User: I have a 125-residue nanobody and its target, a halobacterial output domain-containing protein from Halobacteriales, possibly just one domain of it.

Target: MSEMAESATRVVLSYDPAGIDEVSRFWVEDELGSDDVAEHLRDAHGTLAEGDAVEEFVSKGCGVPVSVTLRVERVDGGAEIGNETAINVRPWD

Starting nanobody: QVQLVESGGGLVQTGGSLRLSCAASGRTFSSYDMGWFRQAPGKEREFVSSISSSSGRTFYANSVKGRFTISRDNAKNTVYLQMNSLKAEDTAVYYCAAVEGIPLDPSLASAYDYWGQGTQVTVSS

The predicted pose of the binder on its target:
Amino acid sequence: MSEMAESATRVVLSYDPAGIDEVSRFWVEDELGSDDVAEHLRDAHGTLAEGDAVEEFVSKGCGVPVSVTLRVERVDGGAEIGNETAINVRPWD
Amino acid sequence: QVQLVESGGGLVQTGGSLRLSCAASGRTFSSYDMGWFRQAPGKEREFVSSISSSSGRTFYANSVKGRFTISRDNAKNTVYLQMNSLKAEDTAVYYCAAVEGIPLDPSLASAYDYWGQGTQVTVSS
Repeated sequence: MSEMAESATRVVLSYDPAGIDEVSRFWVEDELGSDDVAEHLRDAHGTLAEGDAVEEFVSKGCGVPVSVTLRVERVDGGAEIGNETAINVRPWD
Repeated sequence: QVQLVESGGGLVQTGGSLRLSCAASGRTFSSYDMGWFRQAPGKEREFVSSISSSSGRTFYANSVKGRFTISRDNAKNTVYLQMNSLKAEDTAVYYCAAVEGIPLDPSLASAYDYWGQGTQVTVSS
């Protein structure tokens, strides 16, 4: 498989829930679903491949920032990340 | 695997109300983000509303804000769409959709893995 120029339809990212304390986990997962995170991921990455790792920094109005490592679990369609690429985040196994 | 079955559609007059239900089968309904989409004849499927599994946060298309309310009942494995002040342009087949995890943009149909068969909503004057 050489370089694919088509846009991905969806990227599935995973994180290790053990790296997030139980008290913070609820709001961190909620913030990972924000529009700002999705746009940041699209802006920061032109292409993503299975096995890549990306860092996302989330903060809530409470002022407690958390860095989350996201692993690319799967890329559907092409490899390019565009404005219409769905981005899903789930805890990894 | 989850299977989704919509119900509650029907014929209603402009200004009326309907409540749609989407019953889900599966072990972990509480971990699924749920959404409603609709498709009118000759048009592309469009996002209506979604509800997060983790926080219960809701999202709505601008065309339905203030008129539609999404809710979920995890004990009954069911998501609801309360539709008030219905208009002719709300006529469509309404589909329930589900995905495990967090869709960062819940308005994208490609974010969802499971889909119901749809229920018809017809709004007449």

How does the nanobody sit?

Expert: Mostly through CDR3, numbering each chain sequentially. The binder's Ile102 and Leu104 form backbone hydrogen bonds with the target's strand residues Val89 and Ile87, and their side chains lie between that strand and a helical region. Further along, binder residues Leu108, Ser110, Ala111 and Asp113 meet target residues Ala86, Thr9, Asn88 and Arg10. In CDR2, Ser55 touches the target's Phe26 and hydrogen-bonds to Asp30. All structures and outcomes here come from prediction, not from experiment.

User: With that as the baseline, what does Asp113Tyr do in the first trial?

Expert: It ranks worse. Asp113 forms a salt bridge with the target's Arg10, which neutral tyrosine cannot do, and the variant has no reliably predicted placement.

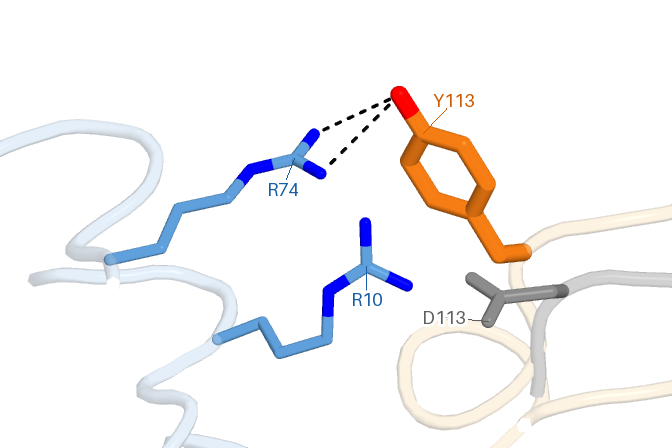
Asp113Tyr near target Arg10 and Arg74, with the old side chain gray, the new one orange and target residues blue, as in all close-ups. Each close-up shows one of several predicted models, with close polar atoms joined by dashes; a bond that most other predictions lack is treated as absent in the text.

User: And Asp113Glu?

Expert: The calculation disfavors it. Glutamate touches the target's Arg10, but the salt bridge is gone. The charge is unchanged, so the extra methylene probably misplaces the carboxylate.

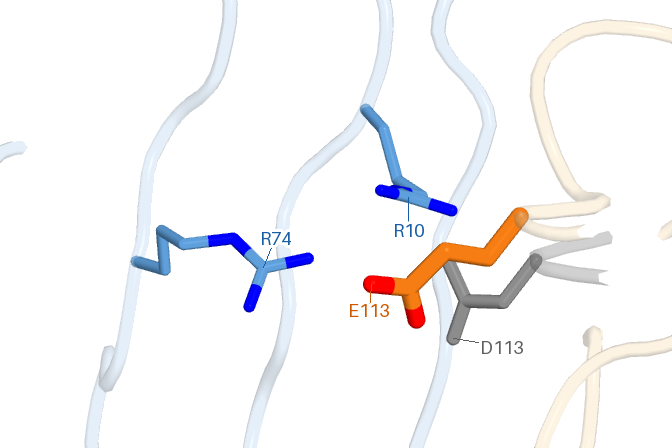
Asp113Glu with target Arg10 and Arg74.

User: What about Leu104Val?

Expert: Predicted affinity decreases. Leucine nestles among the target's Leu32, Gly33, Val37, Ala38, Ile87 and Val89. Valine keeps the backbone bond to Ile87 but loses Leu32, Val37 and Val89, apparently being too short to fill this hydrophobic pocket.

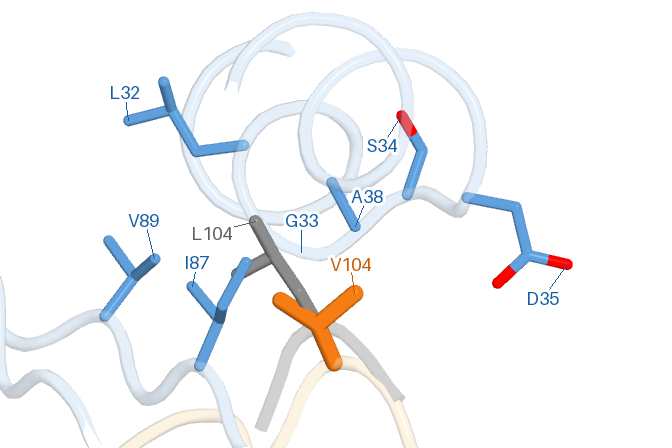
Leu104Val with target residues including Leu32, Gly33, Ala38, Ile87 and Val89.

User: How does Leu108Val fare?

Expert: It ranks far worse. Leu108 rests against the target's Ala86, and with valine the complex cannot be modelled with confidence. Leucine's reach or its support of the loop may matter, though that small contact hardly explains so large a drop.

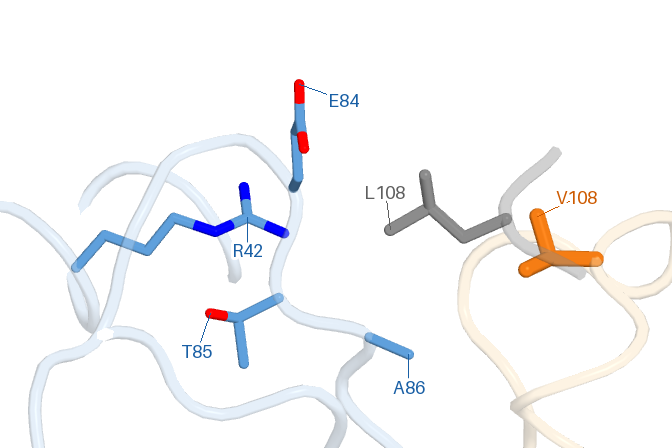
Leu108Val with target Arg42, Glu84, Thr85 and Ala86.

User: What happens with Ser110Arg?

Expert: It is predicted to be harmless, ranking about level. Arginine retains serine's hydrogen bond to the backbone of target Thr9, lies against Thr9 and Glu84, and adds a backbone hydrogen bond and a salt bridge with Glu84. The binder's Asp105 also pairs with target Arg42. The cost of desolvating these charges may cancel the gain, and Ser110 stays.

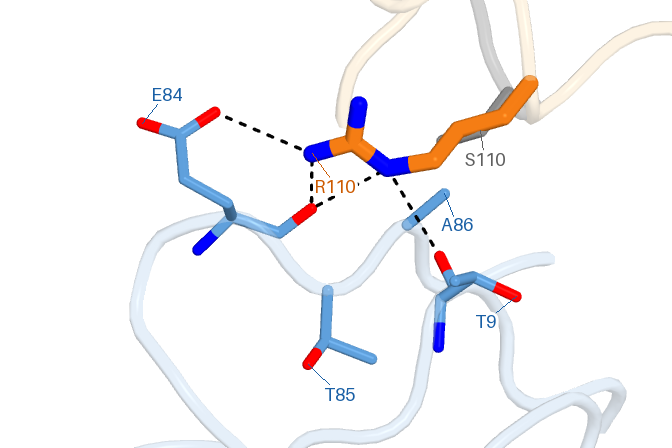
Ser110Arg with target Thr9, Glu84, Thr85 and Ala86.

User: And Ser52Thr, in CDR2?

Expert: The ranking is essentially unchanged. Neither side chain makes lasting contact with the target. The binder's Arg57 gains a hydrogen bond to the backbone of target Asp30, without evident benefit, so Ser52 stays.

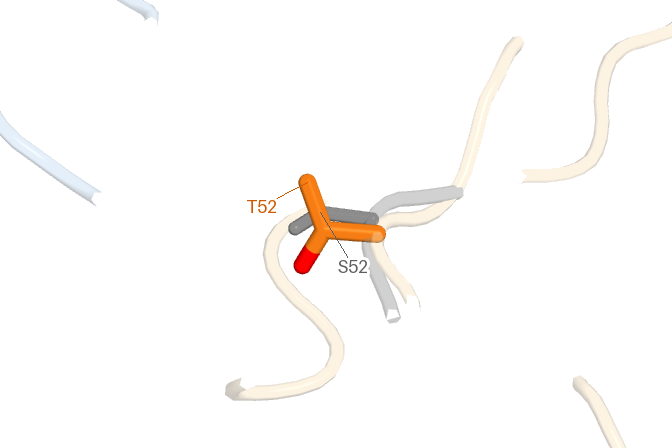
Ser52Thr, with no target residue close enough to draw.

User: What does Asp113Ser do?

Expert: It underperforms in silico. A hydrogen bond to the target's Arg10 replaces the salt bridge. Taken with tyrosine and glutamate, this suggests the position needs both aspartate's charge and its length.

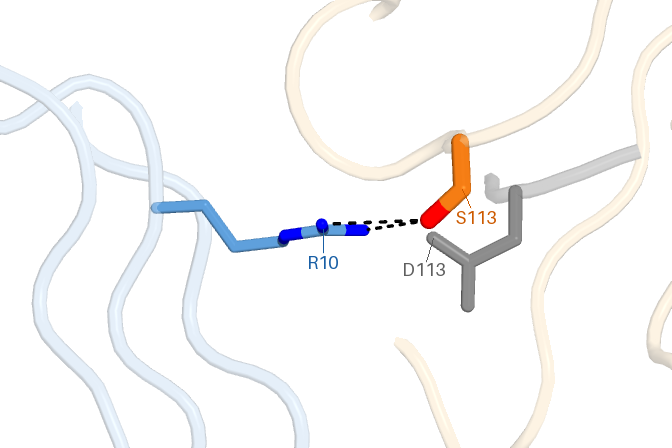
Asp113Ser with target Arg10.

User: How about Leu104Ser?

Expert: The calculation strongly disfavors it. Leucine's pocket contacts give way to an uncertain placement. Small, polar serine would presumably leave the hydrophobic surface around target Val37 and Val89 uncovered.

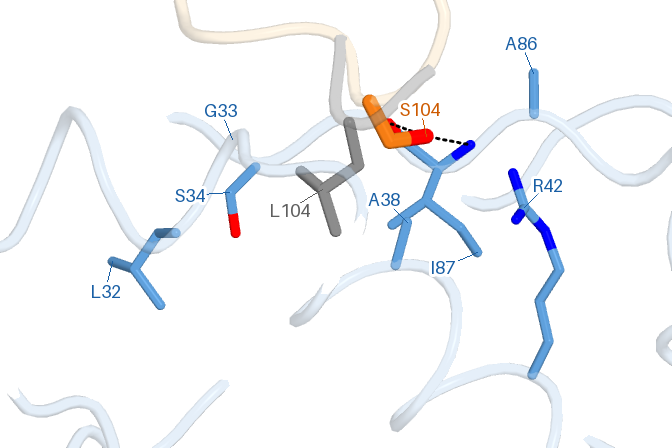
Leu104Ser with target residues including Leu32, Gly33, Ala38 and Ile87.

User: And Leu104Arg?

Expert: It ranks far worse, with no dependable model of the complex. Arginine would put a long, charged side chain into leucine's nonpolar pocket, where burying a charge is likely to be costly.

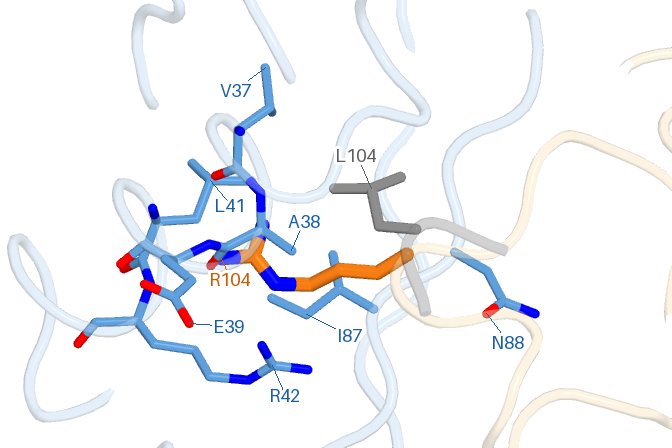
Leu104Arg laid onto the earlier design's pose, with target residues including Val37, Ala38, Leu41 and Ile87.

User: What comes of Val99Tyr, in CDR3?

Expert: Predicted affinity increases. Valine only grazes the target's Arg10 and Asn88, whereas tyrosine lies against Asn88. The larger ring plausibly covers strand surface that valine scarcely reaches. Tyr99 joins the baseline.

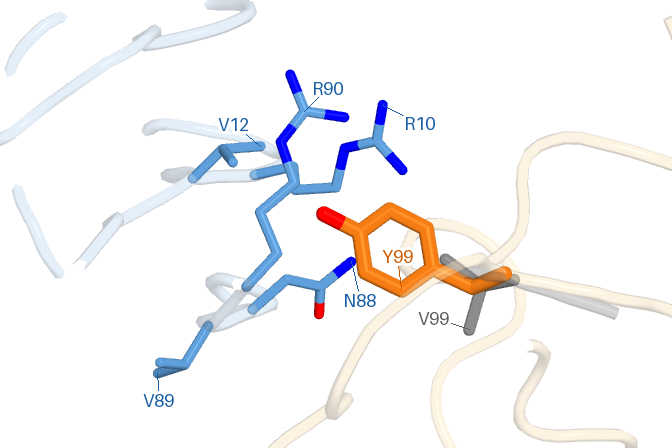
Val99Tyr with target Arg10, Val12, Asn88, Val89 and Arg90.

User: What about Ser31Arg, in CDR1?

Expert: It outperforms the baseline in silico and is carried forward with Tyr99. Neither serine nor arginine touches the target consistently, so contacts do not explain the gain. Long-range attraction to this acidic target is one possibility.

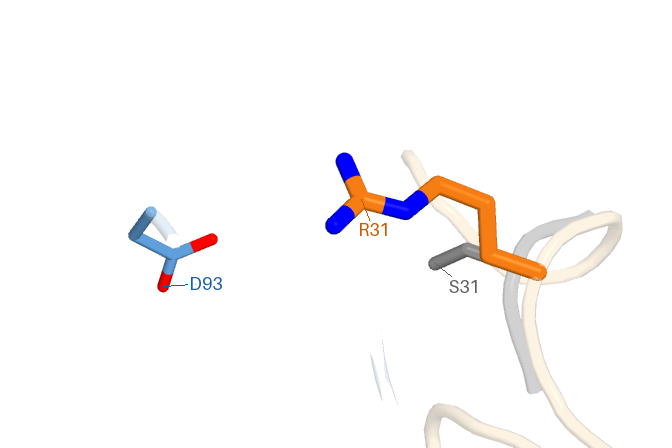
Ser31Arg with target Asp93.

User: How does Leu104Met compare?

Expert: It is predicted to be very harmful. In this baseline, leucine contacts the target's Gly33, Val37, Ala38, Ile87 and Val89. Methionine loses Gly33, reaches Leu41 and keeps the rest, including the backbone bond. So modest a shift does not fully explain the drop, but an unbranched, flexible chain may fit less snugly.

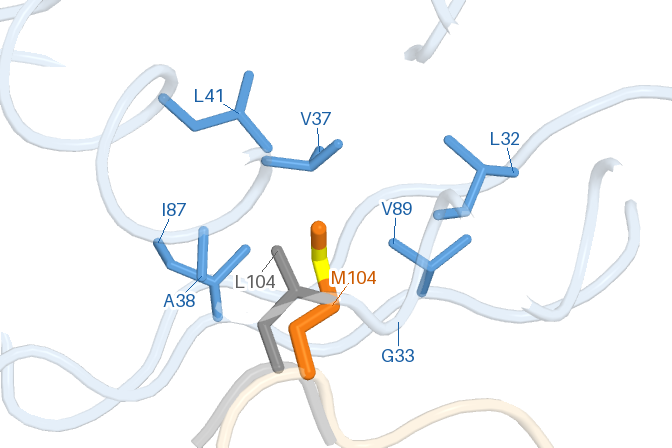
Leu104Met with target residues including Gly33, Val37, Ala38, Leu41, Ile87 and Val89.

User: And Asp105Phe?

Expert: The calculation favors it. Aspartate merely brushes the target's Arg42 and Ile87, while phenylalanine settles against both and against Ala38, probably extending the hydrophobic patch beside the binder's Leu104. Elsewhere, binder Arg57 gains a hydrogen bond to the backbone of target Gly33, and binder Ile102 loses contact with target Glu29. Phe105 enters the baseline alongside Tyr99 and Arg31.

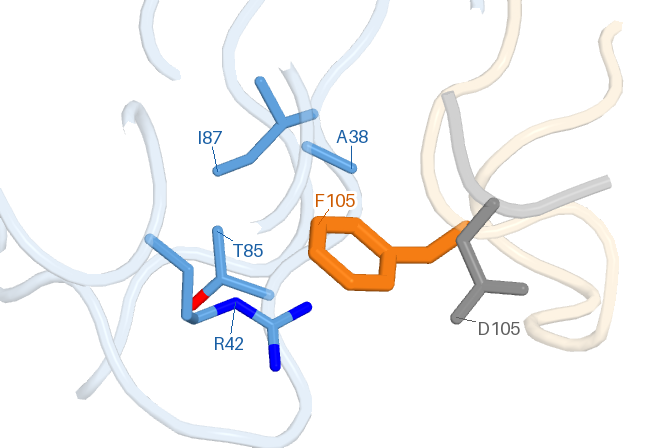
Asp105Phe with target Ala38, Arg42, Thr85 and Ile87.

User: What does Tyr112Gln do, in CDR3?

Expert: It ranks far worse. Tyr112 has only glancing contact with the target's Arg10, yet with glutamine the placement becomes unreliable. That contact explains little, and the ring may instead brace the CDR3 loop.

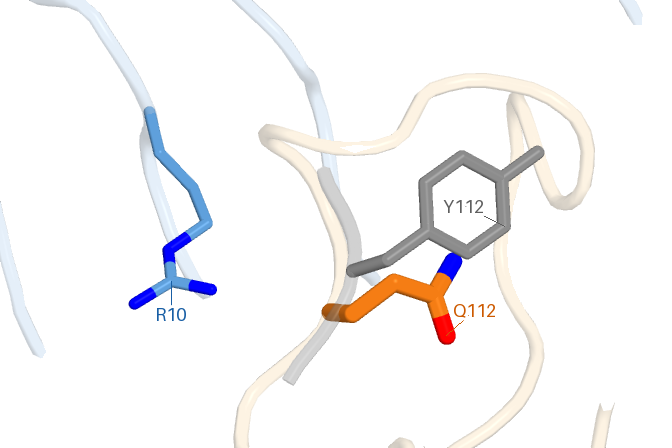
Tyr112Gln with target Arg10.

User: How does Leu104Phe fare?

Expert: Predicted affinity decreases sharply, and no trustworthy arrangement emerges. Phenylalanine is hydrophobic, but its rigid ring is probably too bulky for the space leucine occupies between target Val37, Ala38 and Ile87.

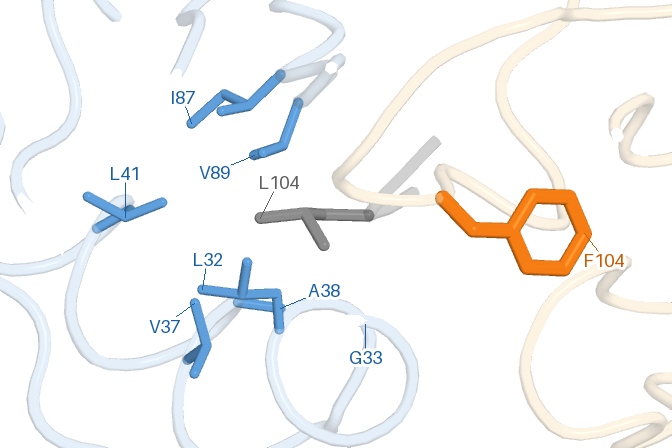
Leu104Phe laid onto the earlier design's pose, with target residues including Val37, Ala38, Ile87 and Val89.

User: And Ser110Asp?

Expert: It underperforms badly in silico, leaving the binding mode uncertain. Serine and arginine can both donate a hydrogen bond to the backbone of target Thr9. Aspartate's side chain cannot, and nearby target Glu84 may repel it.

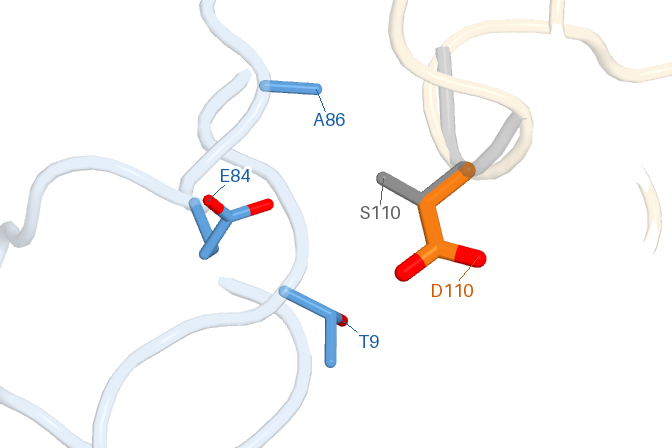
Ser110Asp laid onto the earlier design's pose, with target Thr9, Glu84 and Ala86.

User: Which design is best overall?

Expert: The one carrying Ser31Arg, Val99Tyr and Asp105Phe. It ranks far better than the start, and its interface is predicted with confidence.

Final nanobody: QVQLVESGGGLVQTGGSLRLSCAASGRTFSRYDMGWFRQAPGKEREFVSSISSSSGRTFYANSVKGRFTISRDNAKNTVYLQMNSLKAEDTAVYYCAAYEGIPLFPSLASAYDYWGQGTQVTVSS

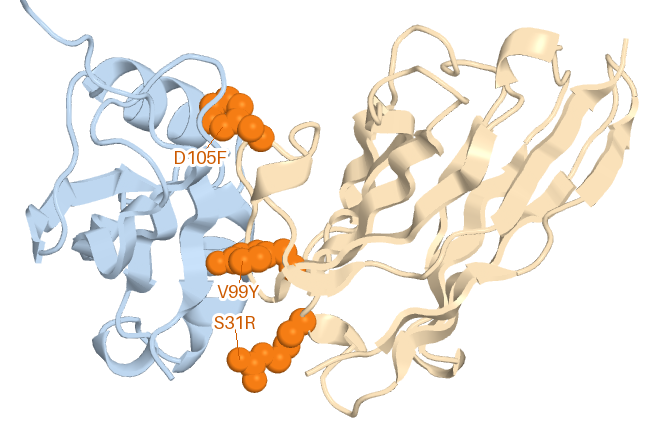
The whole final complex, with the target pale blue, the binder pale orange and side chains that differ from the start as orange spheres.

User: So what does this target want from a binder?

Expert: The predictions favor a CDR3 that pairs with the target's strand, through backbone bonds from Ile102 to Val89 and from Leu104 to Ile87. Binder position 104 wants leucine, since the smaller, longer, aromatic, polar and charged alternatives tried all rank lower. Aromatic rings suit positions 99 and 105, against target Asn88 and the Ala38, Arg42 and Ile87 patch respectively.

At the polar end, the predictions favor Asp113 opposite target Arg10, and a hydrogen-bond donor at 110 facing target Thr9. The backbone of binder Ala111 bonds to target Arg10 and Asn88, while CDR2's Ser55 and Arg57 bond to target Asp30 and Gly33. Arginine is preferred at binder position 31 despite making no steady contact.

The changes to avoid are aspartate at 110, altering the charge or length of Asp113, shortening Leu108 and removing the ring of Tyr112. Those last two residues touch little of the target, yet both substitutions bring large predicted losses.